Mutating a nanobody against a betaproteobacterial monooxygenase

The target is a monooxygenase from unclassified Betaproteobacteria, possibly just one domain of it: MVVVQVLWPQPPQTPDQARAIAERSAPRFRGKPGLLSKHYLRERETGMGGGMYVWESRVAAEAHYNAEWRARMTAENGHEPQVRYFDVPLVVDNTRETVS

The starting nanobody, numbered sequentially along its chain: QVQLVESGGGLVQAGGSLRLSCAASESLSSFKNMGWFRQAPGPEREFVATIFWASGSTYYRNSVKGRFTISRDNAKNTVYLQMNNMKPEDTAVYYCAAVVLDPSSDRGYELYWGQGTQVTVSS

Backbone model:
Amino acid sequence: MVVVQVLWPQPPQTPDQARAIAERSAPRFRGKPGLLSKHYLRERETGMGGGMYVWESRVAAEAHYNAEWRARMTAENGHEPQVRYFDVPLVVDNTRETVS
Amino acid sequence: QVQLVESGGGLVQAGGSLRLSCAASESLSSFKNMGWFRQAPGPEREFVATIFWASGSTYYRNSVKGRFTISRDNAKNTVYLQMNNMKPEDTAVYYCAAVVLDPSSDRGYELYWGQGTQVTVSS
């Protein structure tokens, strides 16, 4: 399991606008192989935004965040994405009452 | 459908200047942004600069800030890259990119690339 944070500067947006933009992209991530979850993120103080992704494996994540993806996302957003990988040694899930 | 035509590439000595141009076809009316990327030998096409069409806001790769300036001519659907104080590490094929709003696309826009223009900086 690996967590990937992807952030870049966002234009000013109301919460409703941010949700509408996220909803437009959500179908691309529903049922995506190797992707366990995506949280759409906005950082109020900085205007940064993007996603926090939970992947089954580092291989699946790296296949998604390849050189072609980086060039396309930079061109489309007008900013280079900040991409950080986090290994996940343990998960506490209070919704399912599990530790894994 | 959208064609991007780069010009202005060539050979320049270190410390010199070049100006690149990228003209989009006349049929474009709904630009989101245009920009420049470059590729040296290797797998990655590296971001250089972008300009947002409506606002005129600009963004640069850190290594070119203060040396390169992106600008636009809205009437001509053209973007420019002024490259000053050039360094051997700036040697690459430079590509123009354009992002055009397209409501019929599943992403809401389409990304187009030019054919590239070679820039060589000699030491």

Every structure and binding outcome here is computed, and nothing has been measured.

Step 1. We begin with phenylalanine in place of the binder's Asn33, isoleucine for Phe52, asparagine for Asp102 and asparagine for Arg107. These substitutions are predicted to reduce affinity sharply. In the starting design, Phe52 in CDR2 rests on the target's Gly78, and Arg107 in CDR3 lies against the target's Arg28. The variant has no reliable placement, so we cannot tell which mutation matters.

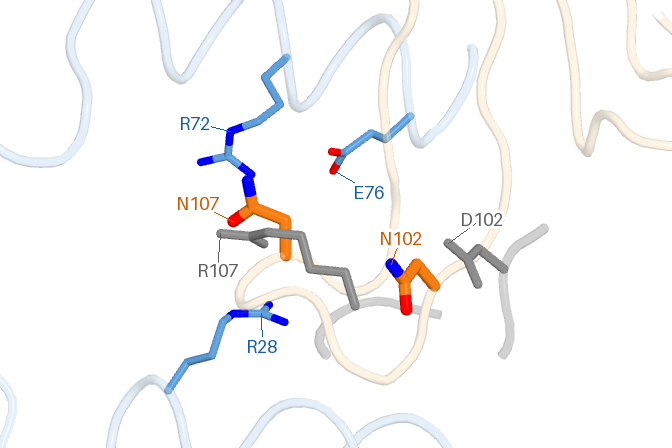
Asparagines replace Arg107 and Asp102 near the target's Arg28, Arg72 and Glu76, overlaid on the earlier pose, with old side chains gray, new ones orange and target residues blue. Dashes in these pictures mark polar contacts in a single prediction; some don't hold up in repeat predictions, and the text doesn't count them.

Step 2. If we put lysine in place of Ala54, isoleucine for Arg107, phenylalanine for Tyr109 and isoleucine for Leu111, the target is expected to find a much looser partner. Tyr109 in CDR3 hydrogen-bonds to the target's Glu76, and phenylalanine lacks its hydroxyl. That may contribute, but the model finds no convincing complex to examine.

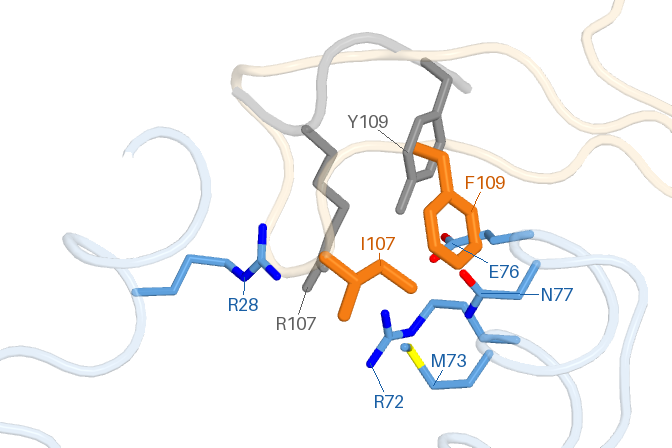
Isoleucine at 107 and phenylalanine at 109, overlaid on the earlier pose, with the target's Arg28, Arg72 and Glu76.

Step 3. With arginine in place of both Ser105 and Tyr109, the complex is predicted to form about as readily. Arg109 trades tyrosine's hydrogen bond and packing for a salt bridge with the target's Glu76, and position 105 gains a backbone hydrogen bond to the target's Arg24. Meanwhile, framework Arg61 loses its salt bridge with the target's Glu80. Gains and losses may cancel, and we keep the starting sequence as our working design.

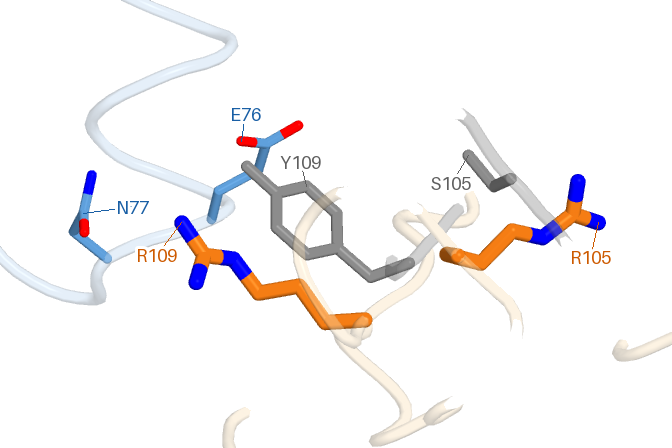
Arginines replace Tyr109 and Ser105, shown with the target's Glu76 and Asn77.

Step 4. With aspartate in place of Val99 and histidine in place of Arg107, the modelled complex seems far more loosely bound. Val99 in CDR3 grazes the target's Ala75 and Glu76, so aspartate could bring two acids together. Without a dependable pose, that remains an inference.

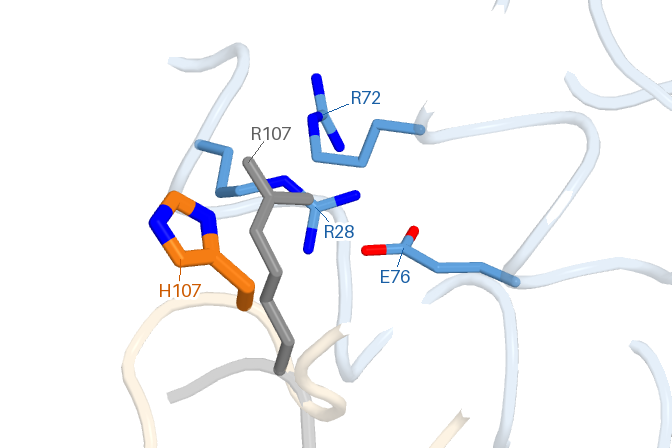
Histidine replaces Arg107, overlaid on the earlier pose, near the target's Arg28, Arg72 and Glu76.

Step 5. With serine in place of Thr50, arginine for Tyr59, arginine for Tyr109 and aspartate for Leu111, the target is predicted to be engaged far worse than by the working design. No trustworthy pose emerges. Arg109 was tolerated in step 3, which points toward the others. Leu111 in CDR3, for instance, covers the target's Arg72 and Ala75, and a carboxylate is a poor match for alanine's methyl group.

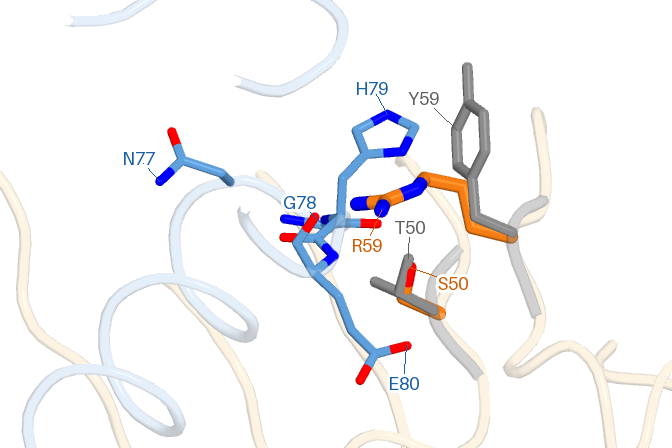
Arginine at 59 and serine at 50, overlaid on the earlier pose, beside the target's Asn77 through Glu80.

Step 6. Substituting aspartate in place of Asn33 and valine in place of Pro103 lowers predicted affinity greatly. Asn33 in CDR1 skims the target's Ala75, Glu76 and Gly78, where aspartate would add negative charge and remove a hydrogen-bond donor. Losing proline could also loosen CDR3. The model cannot place this variant, so neither idea is confirmed.

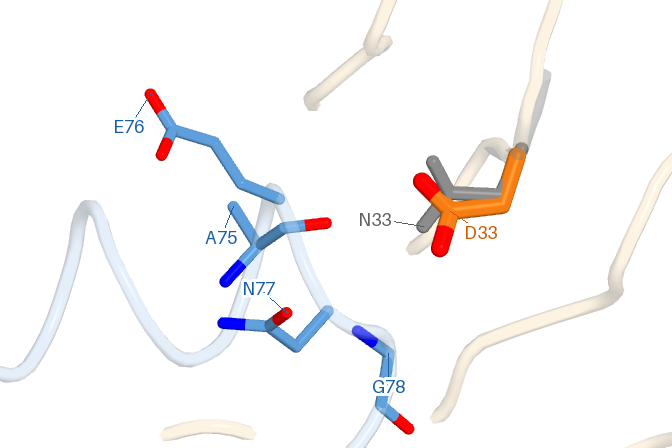
Aspartate replaces Asn33, overlaid on the earlier pose, next to the target's Ala75 through Gly78.

Step 7. If we engineer leucine in place of Tyr59 and asparagine in place of Gly108, the model gives the target a far looser partner. Tyr59 in CDR2 leans on the target's His79, while Gly108 only brushes the target's Arg24 and may permit a tight bend in CDR3. The variant's position is too uncertain to reveal a cause.

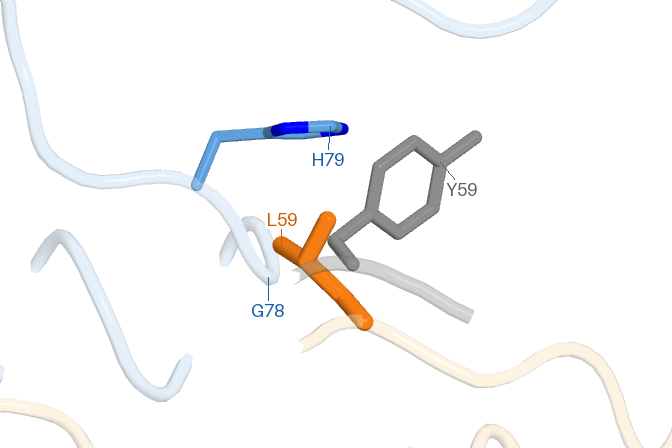
Leucine replaces Tyr59 near the target's Gly78 and His79.

Step 8. With asparagine in place of Tyr59 and tyrosine in place of Arg107, the complex is expected to form more readily. Asn59 still touches the target's His79, and its amide adds hydrogen bonds to that residue and the Gly78 backbone. Arg107 sat uncomfortably near the target's positive Arg28 and Arg72, whereas neutral Tyr107 lies against Ser25 and Arg28 and hydrogen-bonds to the latter. Either change could help, even though the binder's Arg61 salt bridge disappears. This becomes our working design.

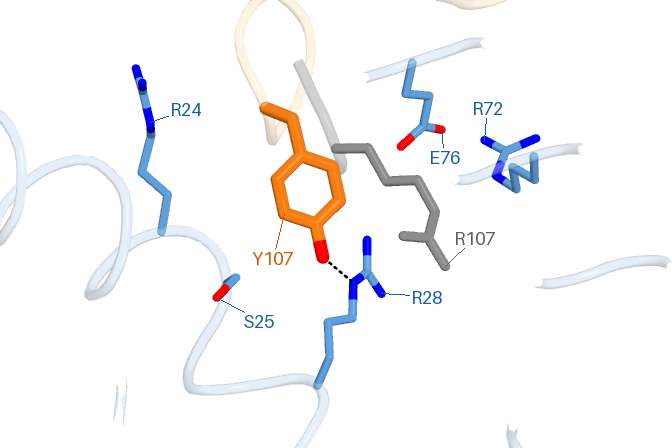
Tyrosine replaces Arg107 among the target's Arg24, Ser25, Arg28, Arg72 and Glu76.

Step 9. With phenylalanine in place of Asn59, leucine for Val99, serine for Tyr107 and leucine for Tyr109, the computed complex seems much more loosely bound. Phenylalanine cannot make Asn59's hydrogen bonds, and serine offers little of Tyr107's surface. Both are plausible costs, though we get no credible structure to check.

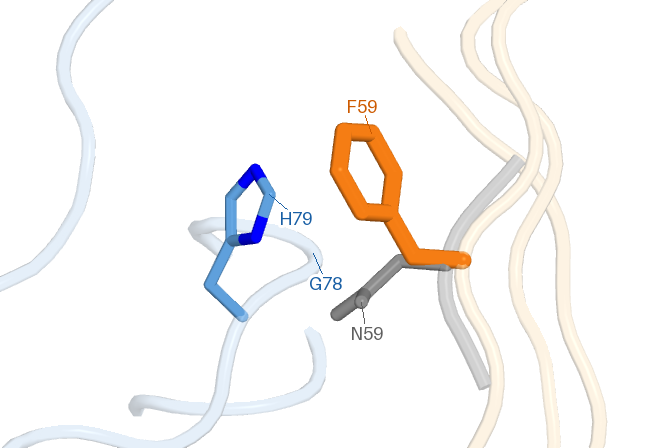
Phenylalanine replaces Asn59, overlaid on the earlier pose, by the target's Gly78 and His79.

Step 10. With methionine in place of Asn33 and histidine in place of Thr50, predicted engagement is far worse than with the working design. Asn33 now hydrogen-bonds to the target's Glu76 backbone, and Thr50 in CDR2 fits against the target's Gly78. Larger side chains may crowd this close approach, but the variant's placement is unresolved.

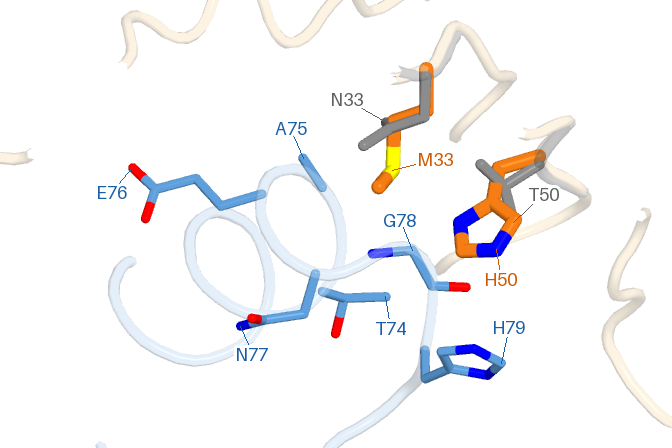
Methionine at 33 and histidine at 50, overlaid on the earlier pose, along the target's Thr74 through His79.

Step 11. The substitutions of leucine in place of Lys32, proline for Thr50, arginine for Phe52 and aspartate for Tyr107 are predicted to reduce affinity severely. Lys32 in CDR1 hydrogen-bonds to the target's Glu76 backbone, and Phe52 covers the target's Asn77 through His79. Proline could also distort its strand. With so much disturbed and no firm pose, we cannot assign blame.

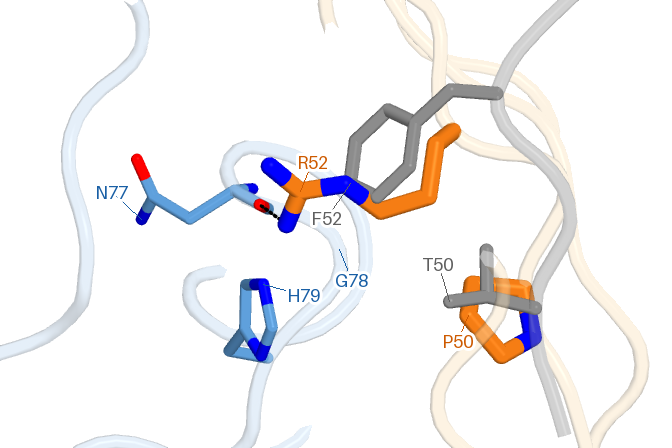
Arginine replaces Phe52 and proline replaces Thr50 near the target's Asn77, Gly78 and His79.

Step 12. If asparagine goes in place of Val99, proline for Tyr107, phenylalanine for Tyr109 and proline for Leu111, we expect a much looser partner for the target. Val99 and Leu111 both touch the target's Glu76, and two new prolines might reshape the CDR3 that presents them. The model settles on no clear arrangement.

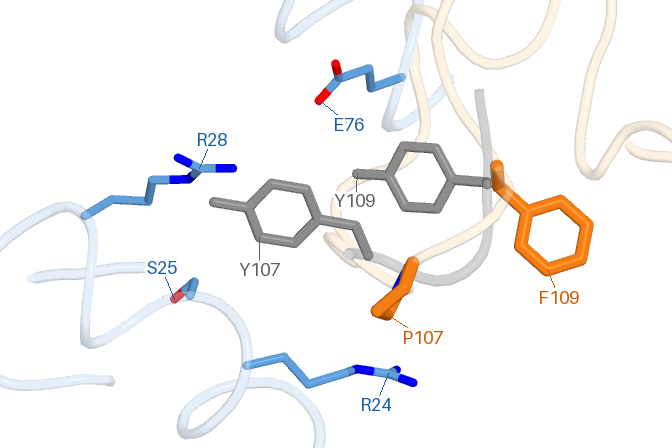
Proline at 107 and phenylalanine at 109, overlaid on the earlier pose, with the target's Arg24, Arg28 and Glu76.

Step 13. With arginine in place of Phe52 and methionine in place of Leu111, the complex is predicted to form far less readily. Arg52 hydrogen-bonds to the target's Asn77 backbone but gives up the ring's packing across that loop. Met111 keeps the target's Arg72 and Ala75 but loses Glu76. Elsewhere, the binder's Asn59 loses its bond to His79, and its Trp113 leaves Ala75. These losses appear to outweigh new contacts with Ala75 from the binder's Asn33 and Val99.

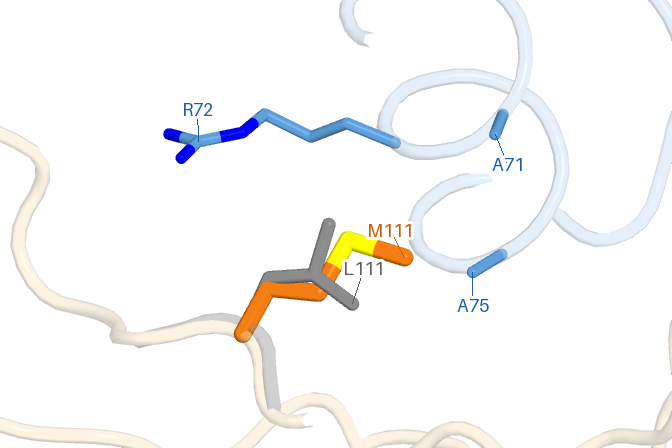
Methionine replaces Leu111 by the target's Ala71, Arg72 and Ala75, with the old binder overlaid on the new pose.

Step 14. With isoleucine in place of the binder's Leu28 and methionine in place of Tyr109, the modelled complex seems more tightly bound. Tyr109 has no steady contact in the working design, whereas flexible methionine settles against the target's Glu76. Position 28 in CDR1 makes no lasting contact either way, and Phe52 slips off the target's His79. Methionine is the more visible explanation, though an indirect effect of isoleucine is possible. We carry both forward.

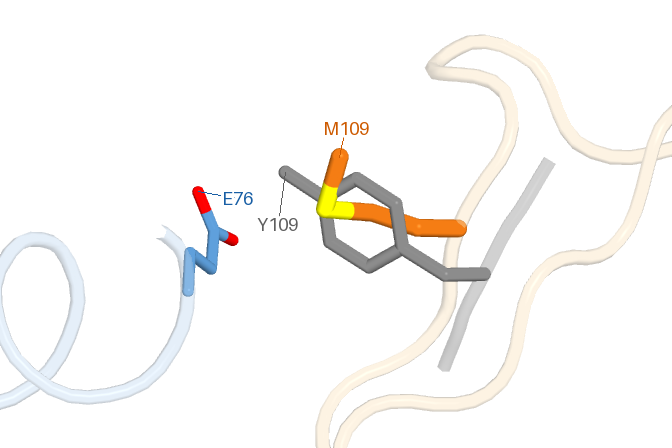
Methionine replaces Tyr109 beside the target's Glu76.

Step 15. With aspartate in place of Lys32 and glutamate in place of Ser105, the target is expected to be engaged far worse than by the working design. Aspartate cannot donate lysine's hydrogen bond to the target's Glu76 backbone, and it reverses the charge beside an acid. Ser105 is only marginally in contact, so I suspect position 32, although no reliable pose backs this up.

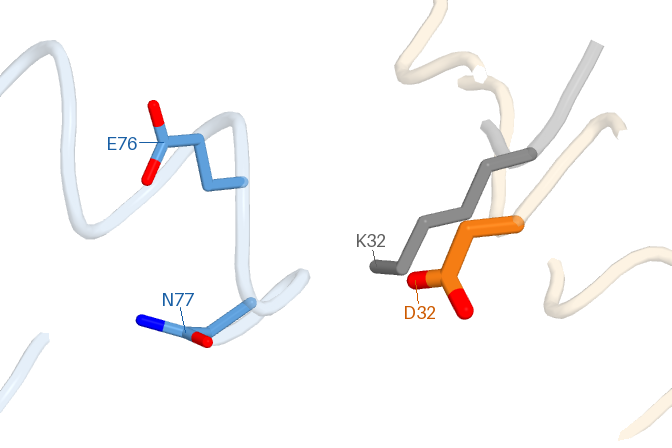
Aspartate replaces Lys32 near the target's Glu76 and Asn77.

Step 16. Substituting proline in place of Asn33, isoleucine for Phe52, phenylalanine for Ala97 and isoleucine for Leu111 reduces predicted affinity greatly. Pro33 touches the target's Glu76 and Gly78, but both CDR1 hydrogen bonds to the Glu76 backbone vanish, and Ile52 falls out of contact. Phe97 in CDR3 reaches the target's Ala75 as Trp113 leaves it, and Ile111 adds a contact with Glu76. Such gains apparently cannot replace the CDR1 bonds and the ring at 52.

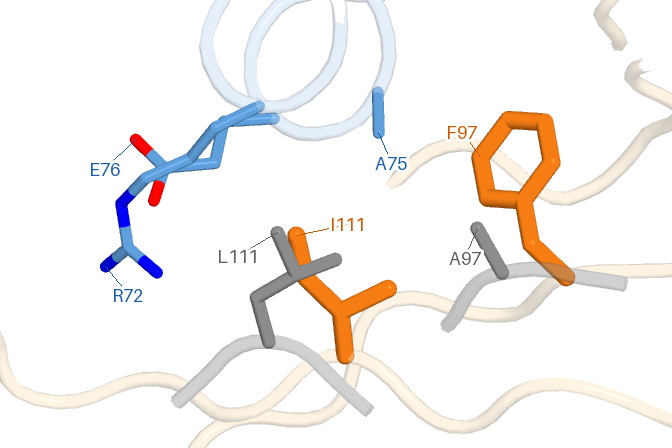
Isoleucine replaces Leu111 and phenylalanine replaces Ala97 near the target's Arg72, Ala75 and Glu76.

Step 17. If we put isoleucine in place of Trp53, aspartate for Ser57, proline for Asp106 and threonine for Tyr107, the target is predicted to find a tighter partner. The mutated residues' own contacts do not explain this. Positions 53 and 57 in CDR2 make no steady contact, Pro106 merely grazes the target's Arg24, and Thr107 touches Arg28 less than tyrosine did. Elsewhere, Asn33 and Thr50 gain hydrogen bonds to the target's backbone at Ala75 and Gly78, and Phe52 regains His79, while Asn59 and Leu111 shed some packing. The loops may simply sit better. All four mutations join the working design.

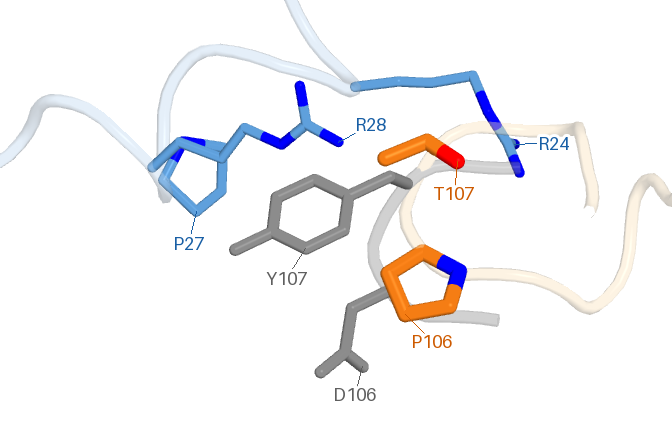
Threonine replaces Tyr107 and proline replaces Asp106 by the target's Arg24, Pro27 and Arg28.

Step 18. With tyrosine in place of Asn59, aspartate for Pro106, arginine for Thr107 and tyrosine for Met109, the complex is expected to form less readily. These are all starting residues. Arg107 makes a salt bridge and Tyr109 a hydrogen bond with the target's Glu76, but arginine again sits near the target's Arg28 and Arg72. Position 59 loses its hydrogen bonds, as does Thr50. The repulsion and the weakened hold on the target's loop probably cost more than is gained.

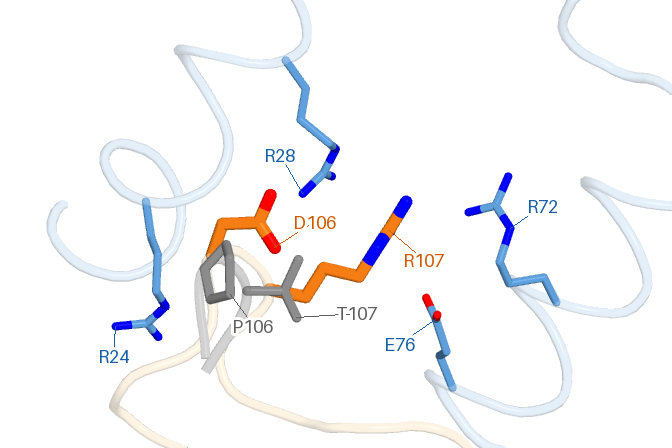
Arginine replaces Thr107 and aspartate replaces Pro106 among the target's Arg24, Arg28, Arg72 and Glu76.

Step 19. With tyrosine in place of Lys32, arginine for Asn59, lysine for Pro103 and arginine for Gly108, the predicted complex seems far more loosely bound. The binder shifts. Tyr32 just brushes the target's Glu76, Arg59 rests on Gly78 without asparagine's hydrogen bonds, and neither new CDR3 residue holds a contact. Framework Phe37 and Phe47 lose the target's Ala71 and Glu80, and Thr50 loses its hydrogen bond. A few new contacts evidently fail to compensate.

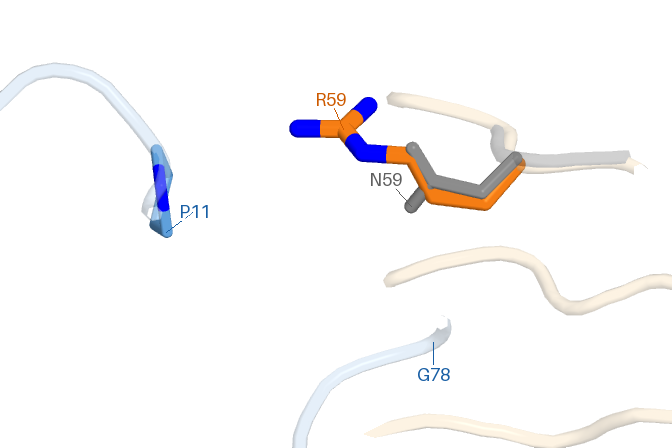
Arginine replaces Asn59 near the target's Pro11 and Gly78, with the old binder overlaid on the new pose.

The best design overall comes from step 17 and carries Ile28, Ile53, Asp57, Asn59, Pro106, Thr107 and Met109. It is predicted to bind far better than the start, with moderate confidence in its interface.

Its sequence is: QVQLVESGGGLVQAGGSLRLSCAASESISSFKNMGWFRQAPGPEREFVATIFIASGDTNYRNSVKGRFTISRDNAKNTVYLQMNNMKPEDTAVYYCAAVVLDPSSPTGMELYWGQGTQVTVSS

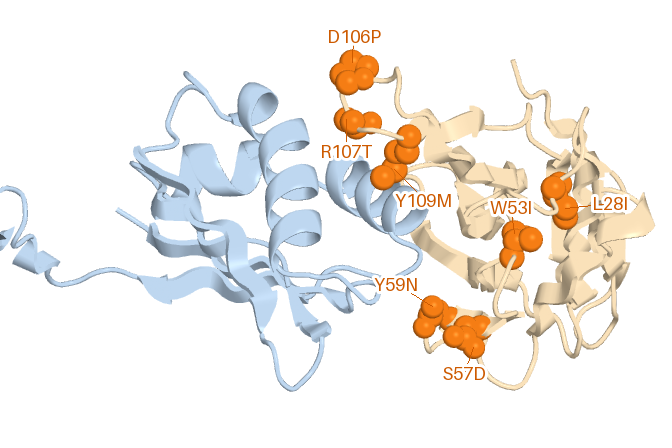
The final complex, with the target pale blue, the binder pale orange and side chains that differ from the start as orange spheres.

So what does this target want? The predictions favor a binder that grips the helix around Ala71 to Asn77 and the following loop, Gly78 to Glu80. The exposed backbone there suits hydrogen-bond donors, supplied by the binder's Lys32, Asn33, Thr50 and Asn59, the last also bonding to His79. The loop suits an aromatic ring at binder position 52. The helix takes hydrophobic side chains: the binder's Phe37, Leu111 and Trp113 around Ala75, and Val99 and Met109 against Glu76. Framework Phe47 and Glu44 extend the footprint to the target's Thr74, Glu80 and Ala67.

The predictions also lean toward a neutral residue at binder position 107, beside the target's arginines, though neutrality alone is not enough. They argue against acids near the target's Glu76, against giving up the backbone hydrogen bonds or Phe52, and against counting on a salt bridge to Glu76 for improvement. Every step combines mutations, so these preferences for individual positions remain inferences.